# Nanobody mutations at an interface with Xanthomonas glucokinase

The target is glucokinase from Xanthomonas.

Target sequence: MTAPSKPVLVADIGGTNARFALADVDASVPLLDDTSREFAVVDFGSLGEAARYYLDQIGVQATQGVFAVAGRVDGDEARITNHPWVISRSRTASMLGFSSLHLINDFAAQAMAISLLRPQST

Starting nanobody, numbered sequentially along its chain: QVQLQESGGGLVQAGGSLRLSCAASGNISSIKSYGWYRQAPGKEREFVAGIRGGGTEYADSVKGRFTISRDNAKNTVYLQMNSLKPEDTAVYYCAAWKTFFFFPYWGQGTQVTVSS

Structure prediction before any mutation:
């Protein structure tokens, strides 16, 4: 019997809303049921603040994240389509105390299978 | 459950146009994003065009030639493909999802063949 593994914070970030959930890459069903929450971006000063609020609300510690953003990802930065918000991967990871954080475009994420997602086989 | 049905594919000469349709049915109220993807023989499936609240995106290889649009009354997403090239030959798939960390719903695909 293994101790619970540290969950991975997953997020889908748009210009108006951010949705967070937890995944456990070692579980047979990676996406943890009933952990999905959606927040208005305007309610927070930064993505890092929103993510921290989510983790505190769920009562779970995480050190890894995979964030899909509705916009362009260019090196350390992501820019949200139709919103001037610029996200720094490194600053966000530092703010959350994460050992790893990946930013990826939302449409690109759908083209690439991410092992954290719950597959629906035919 | 969500069902996606593509139509509008076929054979067309280079320089021609086709309009693909993706009709969505079922529990579609939670769907936030739609995309067109394509897969040529021997290649990985690649992003073509996407639409969501707040706008559209296109792969560089199709910008200026392809247009994605959505008719909410018909629950249908379109891909207008102009100035087609033989390199556009592929099976085109429609996808729909609420968030990226749920497995998307996929259509069965529609073949587009562009002859030189």
């Amino acid at each position: 019997m293994t101790a619970p593994s540290k969950p991975v914070l997953v997020a889908d970030i748009g210009g108006t809303n951010a949705r967070f959930a937890l995944a456990d890459v070692d579980a047979s069903v990676p996406l943890l049921d009933d952990t999905s929450r959606e927040f208005a971006v305007v309610d927070f000063g930064s993505l890092g603040e929103a993510a921290r609020y989510y983790l505190d609300q769920i009562g779970v510690q995480a050190t890894q994240g995979v964030f899909a953003v509705a916009g362009r990802v260019d090196g350390d930065e992501a820019r949200i389509t139709n919103h001037p918000w610029v996200i720094s991967r490194s600053r966000t990871a530092s703010m959350l105390g994460f050992s790893s954080l990946h930013l990826i475009n939302d449409f690109a994420a759908q083209a690439m299978a991410i092992s954290l997602l719950r597959p629906q086989s035919t | 459950q969500v069902q996606l049905q593509e139509s509008g594919g076929g054979l067309v000469q280079a320089g021609g146009s086709l309009r693909l349709s993706c009709a969505a049915s079922g529990n579609i109220s939670s769907i936030k994003s739609y995309g067109w993807y394509r897969q040529a023989p021997g290649k990985e499936r690649e992003f073509v065009a996407g639409i969501r609240g707040g706008g559209t995106e296109y792969a560089d290889s199709v910008k200026g030639r392809f247009t994605i649009s959505r008719d909410n009354a018909k629950n249908t997403v379109y891909l207008q493909m102009n100035s087609l090239k033989p390199e556009d030959t592929a099976v085109y798939y429609c996808a729909a999802w609420k968030t990226f960390f749920f497995f998307p719903y996929w259509g069965q695909g529609t073949q587009v063949t562009v002859s030189s």

All structures and effects described here come from computational prediction, with no laboratory measurement.

## The loops facing target Arg19 and Phe107

Trial 1 changes binder serine 33 to alanine, tryptophan 97 to leucine and threonine 99 to proline. Ser33 has no stable contact, Trp97 lies against target Phe107 and Gln110, and Thr99 against target Asp12 and Arg19. The mutant is predicted to bind more avidly than the starting design, and all three mutations are kept. The pose shifts: Ala33 reaches Phe107, Leu97 keeps both partners and Pro99 retains Arg19. Binder Lys32 trades its salt bridge with target Glu38 for bridges with Asp12 and Asp106. No single mutation can be credited.

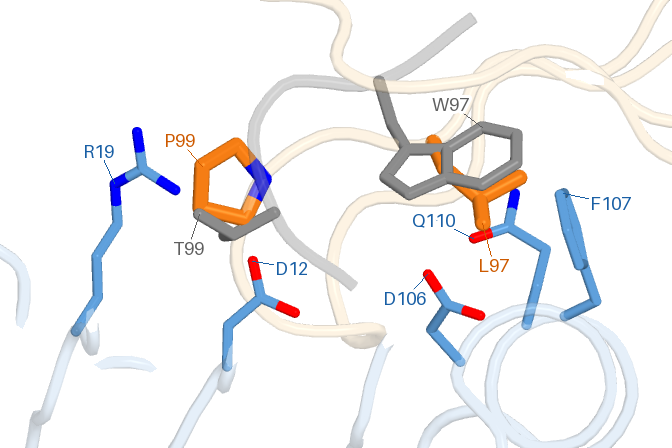
Tryptophan 97 to leucine and threonine 99 to proline near target Arg19, Phe107 and Gln110, with old side chains gray, new ones orange and target residues blue. In every panel, a dashed line is a polar contact in that particular model; the text follows the consensus of the predictions, so the two can differ.

Trial 2 returns binder proline 99, which rests on target Arg19, to threonine. Predicted binding strength shrinks sharply, and no reliable pose emerges. Proline restricts the backbone, so it probably holds CDR3 in a shape that suits this site.

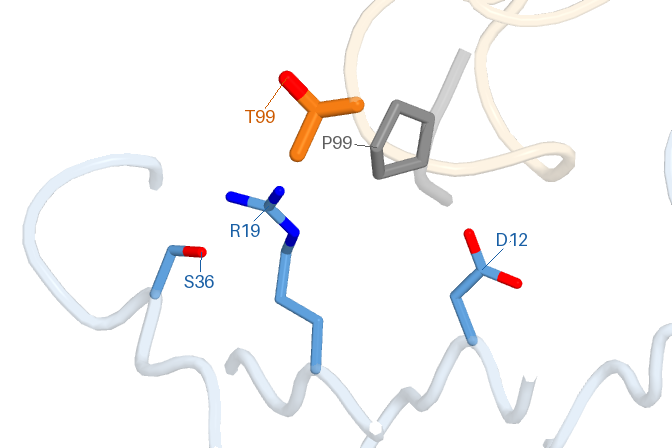
Proline 99 to threonine near target Asp12, Arg19 and Ser36.

Trial 3 changes binder glutamate 57 to isoleucine, leucine 97 to tryptophan and proline 104 to alanine. Glu57 hydrogen-bonds to target Asn105, Leu97 contacts Phe107 and Gln110, and Pro104 grazes Gln110. Together they bring a steep decline in predicted binding. The complex cannot be modelled with confidence, leaving the lost hydrogen bond and the added bulk at 97 as possible causes.

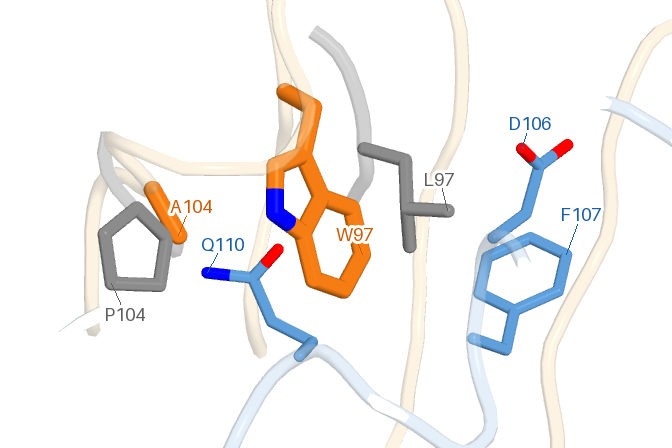
Leucine 97 to tryptophan and proline 104 to alanine near target Asp106, Phe107 and Gln110.

## CDR2 and its neighbouring loops

Trial 4 changes binder glycine 50 to leucine, arginine 52 to lysine and phenylalanine 103 to leucine. Gly50 brushes target Phe107, Arg52 lies against Ala70 and Phe107 while forming a salt bridge with Asp106, and Phe103 contacts Leu31. Following these mutations, predicted binding is greatly reduced. No dependable structure is available to distinguish their effects.

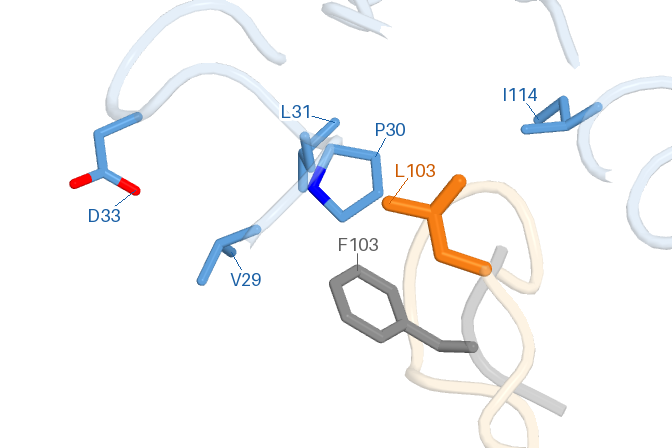
Phenylalanine 103 to leucine near target Pro30, Leu31 and Ile114.

Trial 5 changes binder alanine 33, against target Phe107, to proline and phenylalanine 103, against target Leu31, to isoleucine. With both applied, the interaction should weaken. The new residues keep those partners, but binder Lys32 loses both salt bridges, perhaps because the adjacent proline reshapes CDR1.

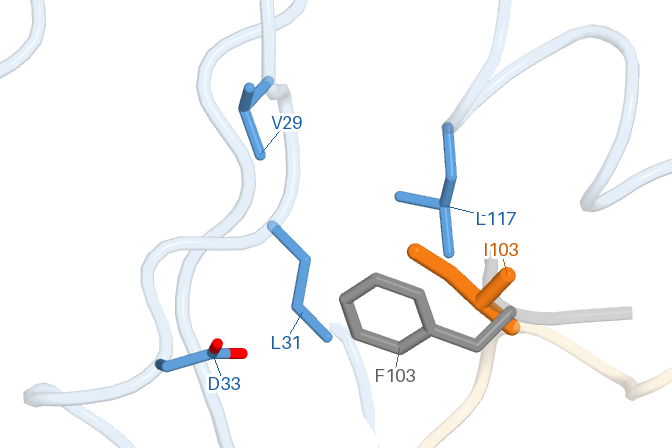
Phenylalanine 103 to isoleucine near target Val29, Leu31 and Leu117.

Trial 6 changes binder tyrosine 34, at the edge of target Phe107, to leucine and proline 99, on target Arg19, to threonine. The pair is predicted to hinder binding severely. Leu34 has no lasting contact, Thr99 only skims Asp12 and Arg19, and binder Lys32 loses its bridge to Asp106. In light of trial 2, removing the proline may be explanation enough.

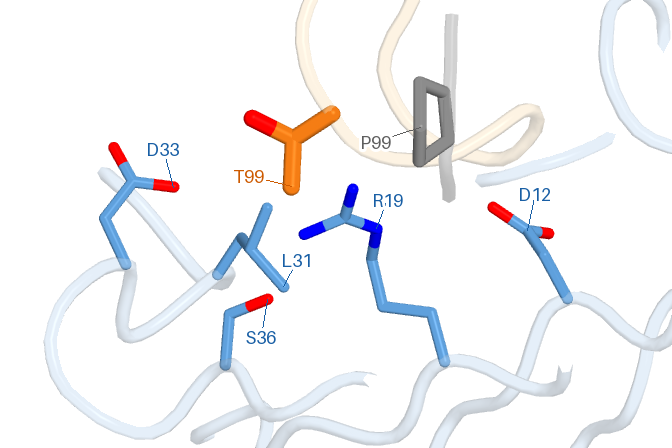
Proline 99 to threonine near target Asp12, Arg19 and Leu31.

Trial 7 changes binder glycine 50 to leucine and tyrosine 105 to phenylalanine. The old residues lightly touch target Phe107 and Gln110, respectively. This variant should bind far less avidly than the best design so far, and it yields no trustworthy pose. Suspicion falls on Leu50, which it shares with trial 4.

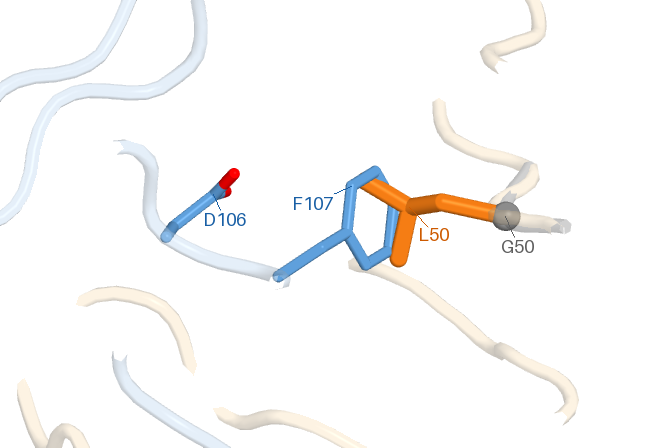
Glycine 50 to leucine near target Asp106 and Phe107, with the variant laid onto the earlier design's pose.

Trial 8 changes binder lysine 32, which forms salt bridges with target Asp12 and Asp106, to arginine. Predicted binding strength shrinks. Arg32 makes neither bridge and sits near target Arg19, where like charges may repel. Binder Glu57 also loses its hydrogen bond to Asn105.

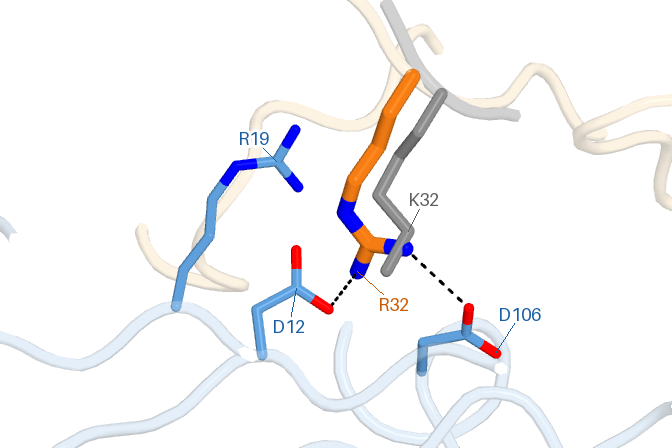
Lysine 32 to arginine near target Asp12, Arg19 and Asp106.

## The aromatic stretch of CDR3 and position 50

Trial 9 changes binder phenylalanine 100 to methionine and proline 104 to phenylalanine. Phe100 nestles among target Val10, Ala11, Asp12, Arg19, Phe20, Ala21 and Leu31, while Pro104 grazes Gln110. The result is a decline in predicted binding. Met100 gains a backbone hydrogen bond to Asp12 but misses Phe20 and Ala21. Phe104 presses on Gln110, which loses contact with binder Tyr37 and Leu97. Poorer filling at 100 or crowding at 104 could be responsible.

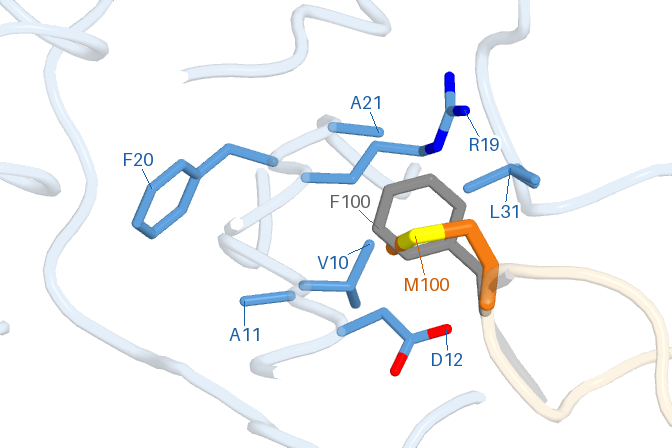
Phenylalanine 100 to methionine among target Val10, Arg19, Phe20, Ala21 and Leu31.

Trial 10 changes binder proline 99 to tryptophan, phenylalanine 100 to aspartate and phenylalanine 102 to tyrosine. Pro99 contacts target Arg19, Phe100 fills the pocket just described, and Phe102 meets Val10, Ala23, Leu31 and Leu117. Predicted binding is drastically reduced, with no credible pose. Losing the proline and placing polar groups against largely nonpolar surfaces are both plausible causes.

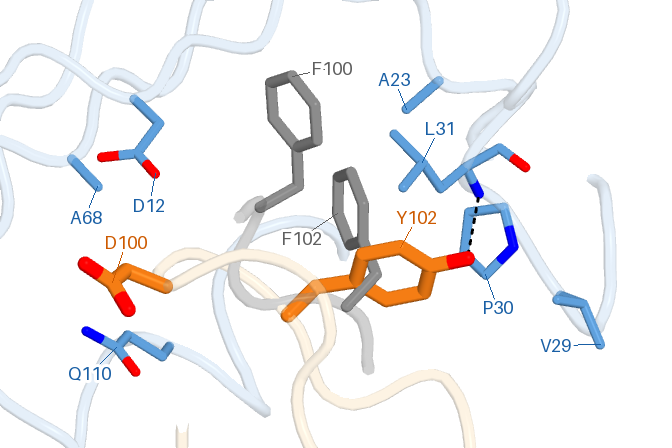
Phenylalanine 100 to aspartate and phenylalanine 102 to tyrosine near target Asp12, Ala23 and Leu31.

Trial 11 changes only binder phenylalanine 100, in its pocket beside target Val10 and Ala21, to tyrosine. The interaction should weaken. Tyr100 hydrogen-bonds to target Ser36 and lies against it and Arg19, but gives up the nonpolar contacts. The hydroxyl apparently draws the ring out of the pocket, and the new bond does not compensate.

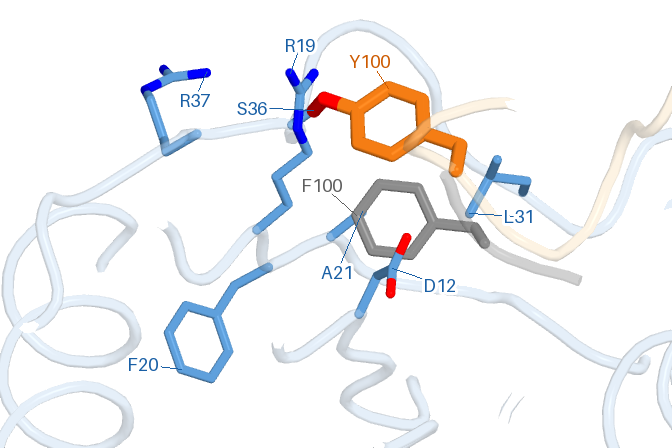
Phenylalanine 100 to tyrosine near target Arg19, Ala21, Leu31 and Ser36.

Trial 12 changes binder glycine 50, which brushes target Phe107, to leucine on its own. The mutation is predicted to hinder binding severely, and the pose is again unresolved. There is probably no room for leucine beside Phe107, which could also account for trials 4 and 7.

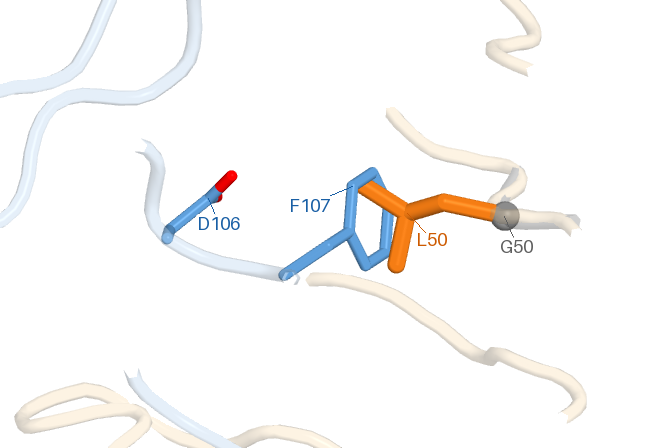
Glycine 50 to leucine beside target Asp106 and Phe107, with the variant superimposed on the earlier design's pose.

Trial 13 changes binder proline 104, in light contact with target Gln110, to glycine. The variant should bind more avidly, and it becomes the best design so far. Gly104 itself still only grazes Gln110, but binder Phe102 now reaches target Ala113 and binder Trp106 reaches Ala111. A more flexible backbone may let these neighbours settle against the helix.

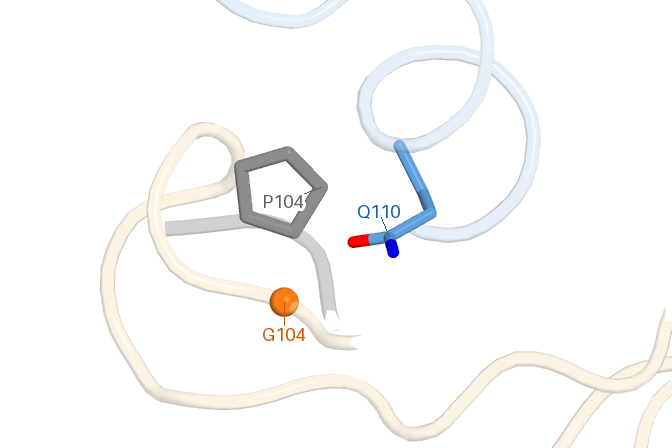
Proline 104 to glycine beside target Gln110.

## Around target Asp106, Phe107 and Gln110

Trial 14 changes binder lysine 32 to tyrosine and phenylalanine 103 to leucine. Lys32 forms salt bridges with target Asp12 and Asp106, and Phe103 contacts Leu31. Predicted binding strength grows, and both mutations are carried forward. The new residues touch those partners only faintly, while binder Ala95 gains target Gln110 and binder Phe100 gains Ser36. The contacts do not readily explain the improvement, but the salt bridges at 32 appear dispensable.

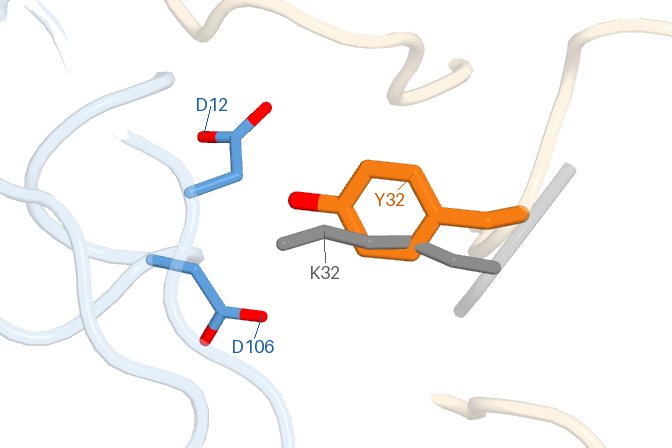
Lysine 32 to tyrosine near target Asp12 and Asp106.

Trial 15 changes binder alanine 95, against target Gln110, to leucine. This brings a large decline in predicted binding. Leu95 keeps Gln110, and binder Phe100 and Phe101 gain backbone hydrogen bonds to target Asp12, but they lose Ser36 and Val66, respectively. Extra bulk at the base of CDR3 probably displaces the loop.

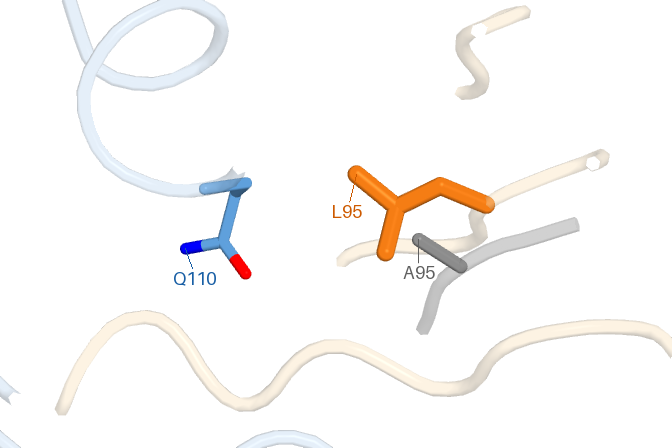
Alanine 95 to leucine beside target Gln110.

Trial 16 changes binder alanine 33, against target Phe107, to glycine. Predicted binding is essentially unaltered, and alanine is retained. Gly33 makes no consistent contact, suggesting that the methyl group contributes little.

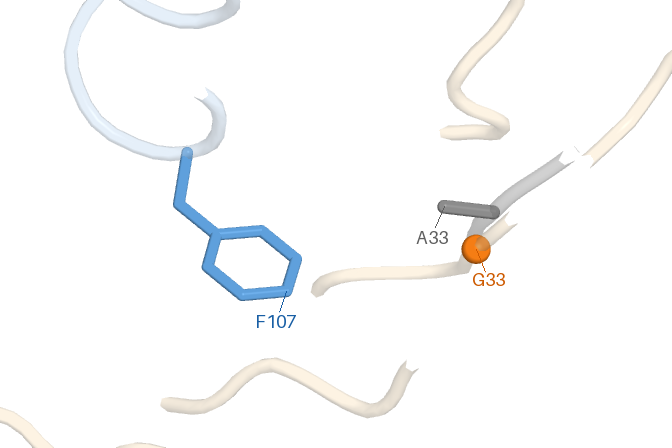
Alanine 33 to glycine beside target Phe107.

Trial 17 changes binder tyrosine 32 to arginine, arginine 52 to tyrosine and alanine 96 to leucine. Tyr32 skims target Asp12 and Asp106, Arg52 bridges to Asp106 and contacts Ala70 and Phe107, and Ala96 grazes Gln110. The interaction should weaken greatly. Tyr52 keeps only Phe107, Arg32 takes over the bridge to Asp106, and Leu96 remains peripheral. Moving the charge may not replace the packing of Arg52, although any of the three could contribute.

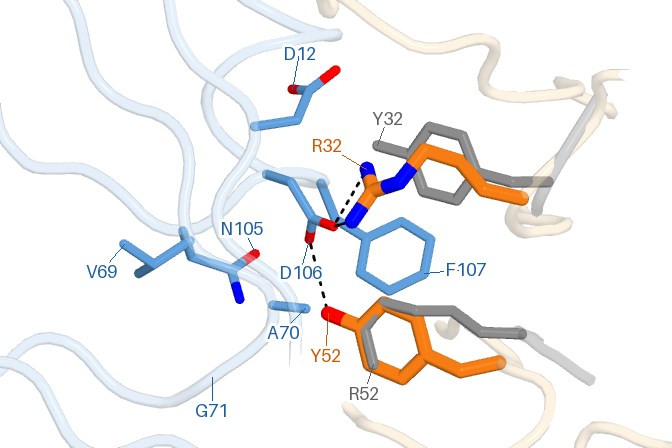
Arginine 52 to tyrosine and tyrosine 32 to arginine near target Asp12, Ala70, Asp106 and Phe107.

Trial 18 changes binder leucine 97 to alanine, lysine 98 to tyrosine and phenylalanine 102 to tyrosine. Leu97 contacts target Asp106, Phe107 and Gln110, Lys98 brushes Asp12, and Phe102 covers a nonpolar patch that includes Leu31, Ile114 and Leu117. The combination is predicted to hinder binding severely. Ala97 hardly reaches Gln110, Tyr98 has no stable partner, and Tyr102 keeps only Val10, Ala113 and Leu117. Reduced packing at 97 and 102 is a likely cause.

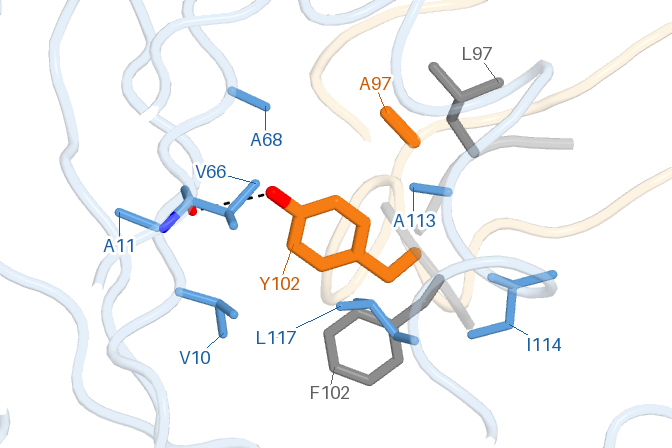
Phenylalanine 102 to tyrosine and leucine 97 to alanine, with target Val10, Ala113, Ile114 and Leu117.

## The whole interface

The overall best design comes from trial 14 and carries Tyr32, Ala33, Leu97, Pro99, Leu103 and Gly104. It has a confidently modelled interface and is predicted to bind far more strongly than the starting nanobody.

Final sequence: QVQLQESGGGLVQAGGSLRLSCAASGNISSIYAYGWYRQAPGKEREFVAGIRGGGTEYADSVKGRFTISRDNAKNTVYLQMNSLKPEDTAVYYCAALKPFFFLGYWGQGTQVTVSS

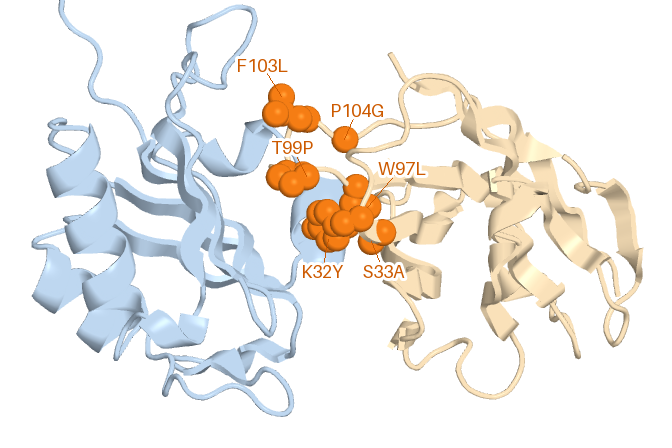
The final complex, with the target pale blue, the binder pale orange and side chains that differ from the start as orange spheres.

The predictions favor nonpolar rings at binder positions 100 to 102, covering the target's strands around Val10 and Ala21, its loop at Leu31 and its helical surface around Leu117. Phenylalanine is preferred to tyrosine at 100, whereas Phe101 is never varied and Phe102 changes only in combinations. Proline at 99 and glycine at 104 appear to position this stretch.

A second cluster surrounds target Phe107, with binder Tyr37, Phe47, Arg52, Glu57 and Leu97. Arg52 adds a salt bridge to target Asp106, Glu57 a hydrogen bond to Asn105, and Tyr37 a hydrogen bond to the Phe107 backbone. These roles rest on modelled contacts, since none of these positions is mutated alone.

The predictions also favor small residues, with glycine at binder position 50, alanine at 95 and either at 33, while position 32 needs no charge. They argue against leucine at 50 or 95, arginine at 32, threonine at 99 and trading the nonpolar packing of Phe100 for a hydrogen bond.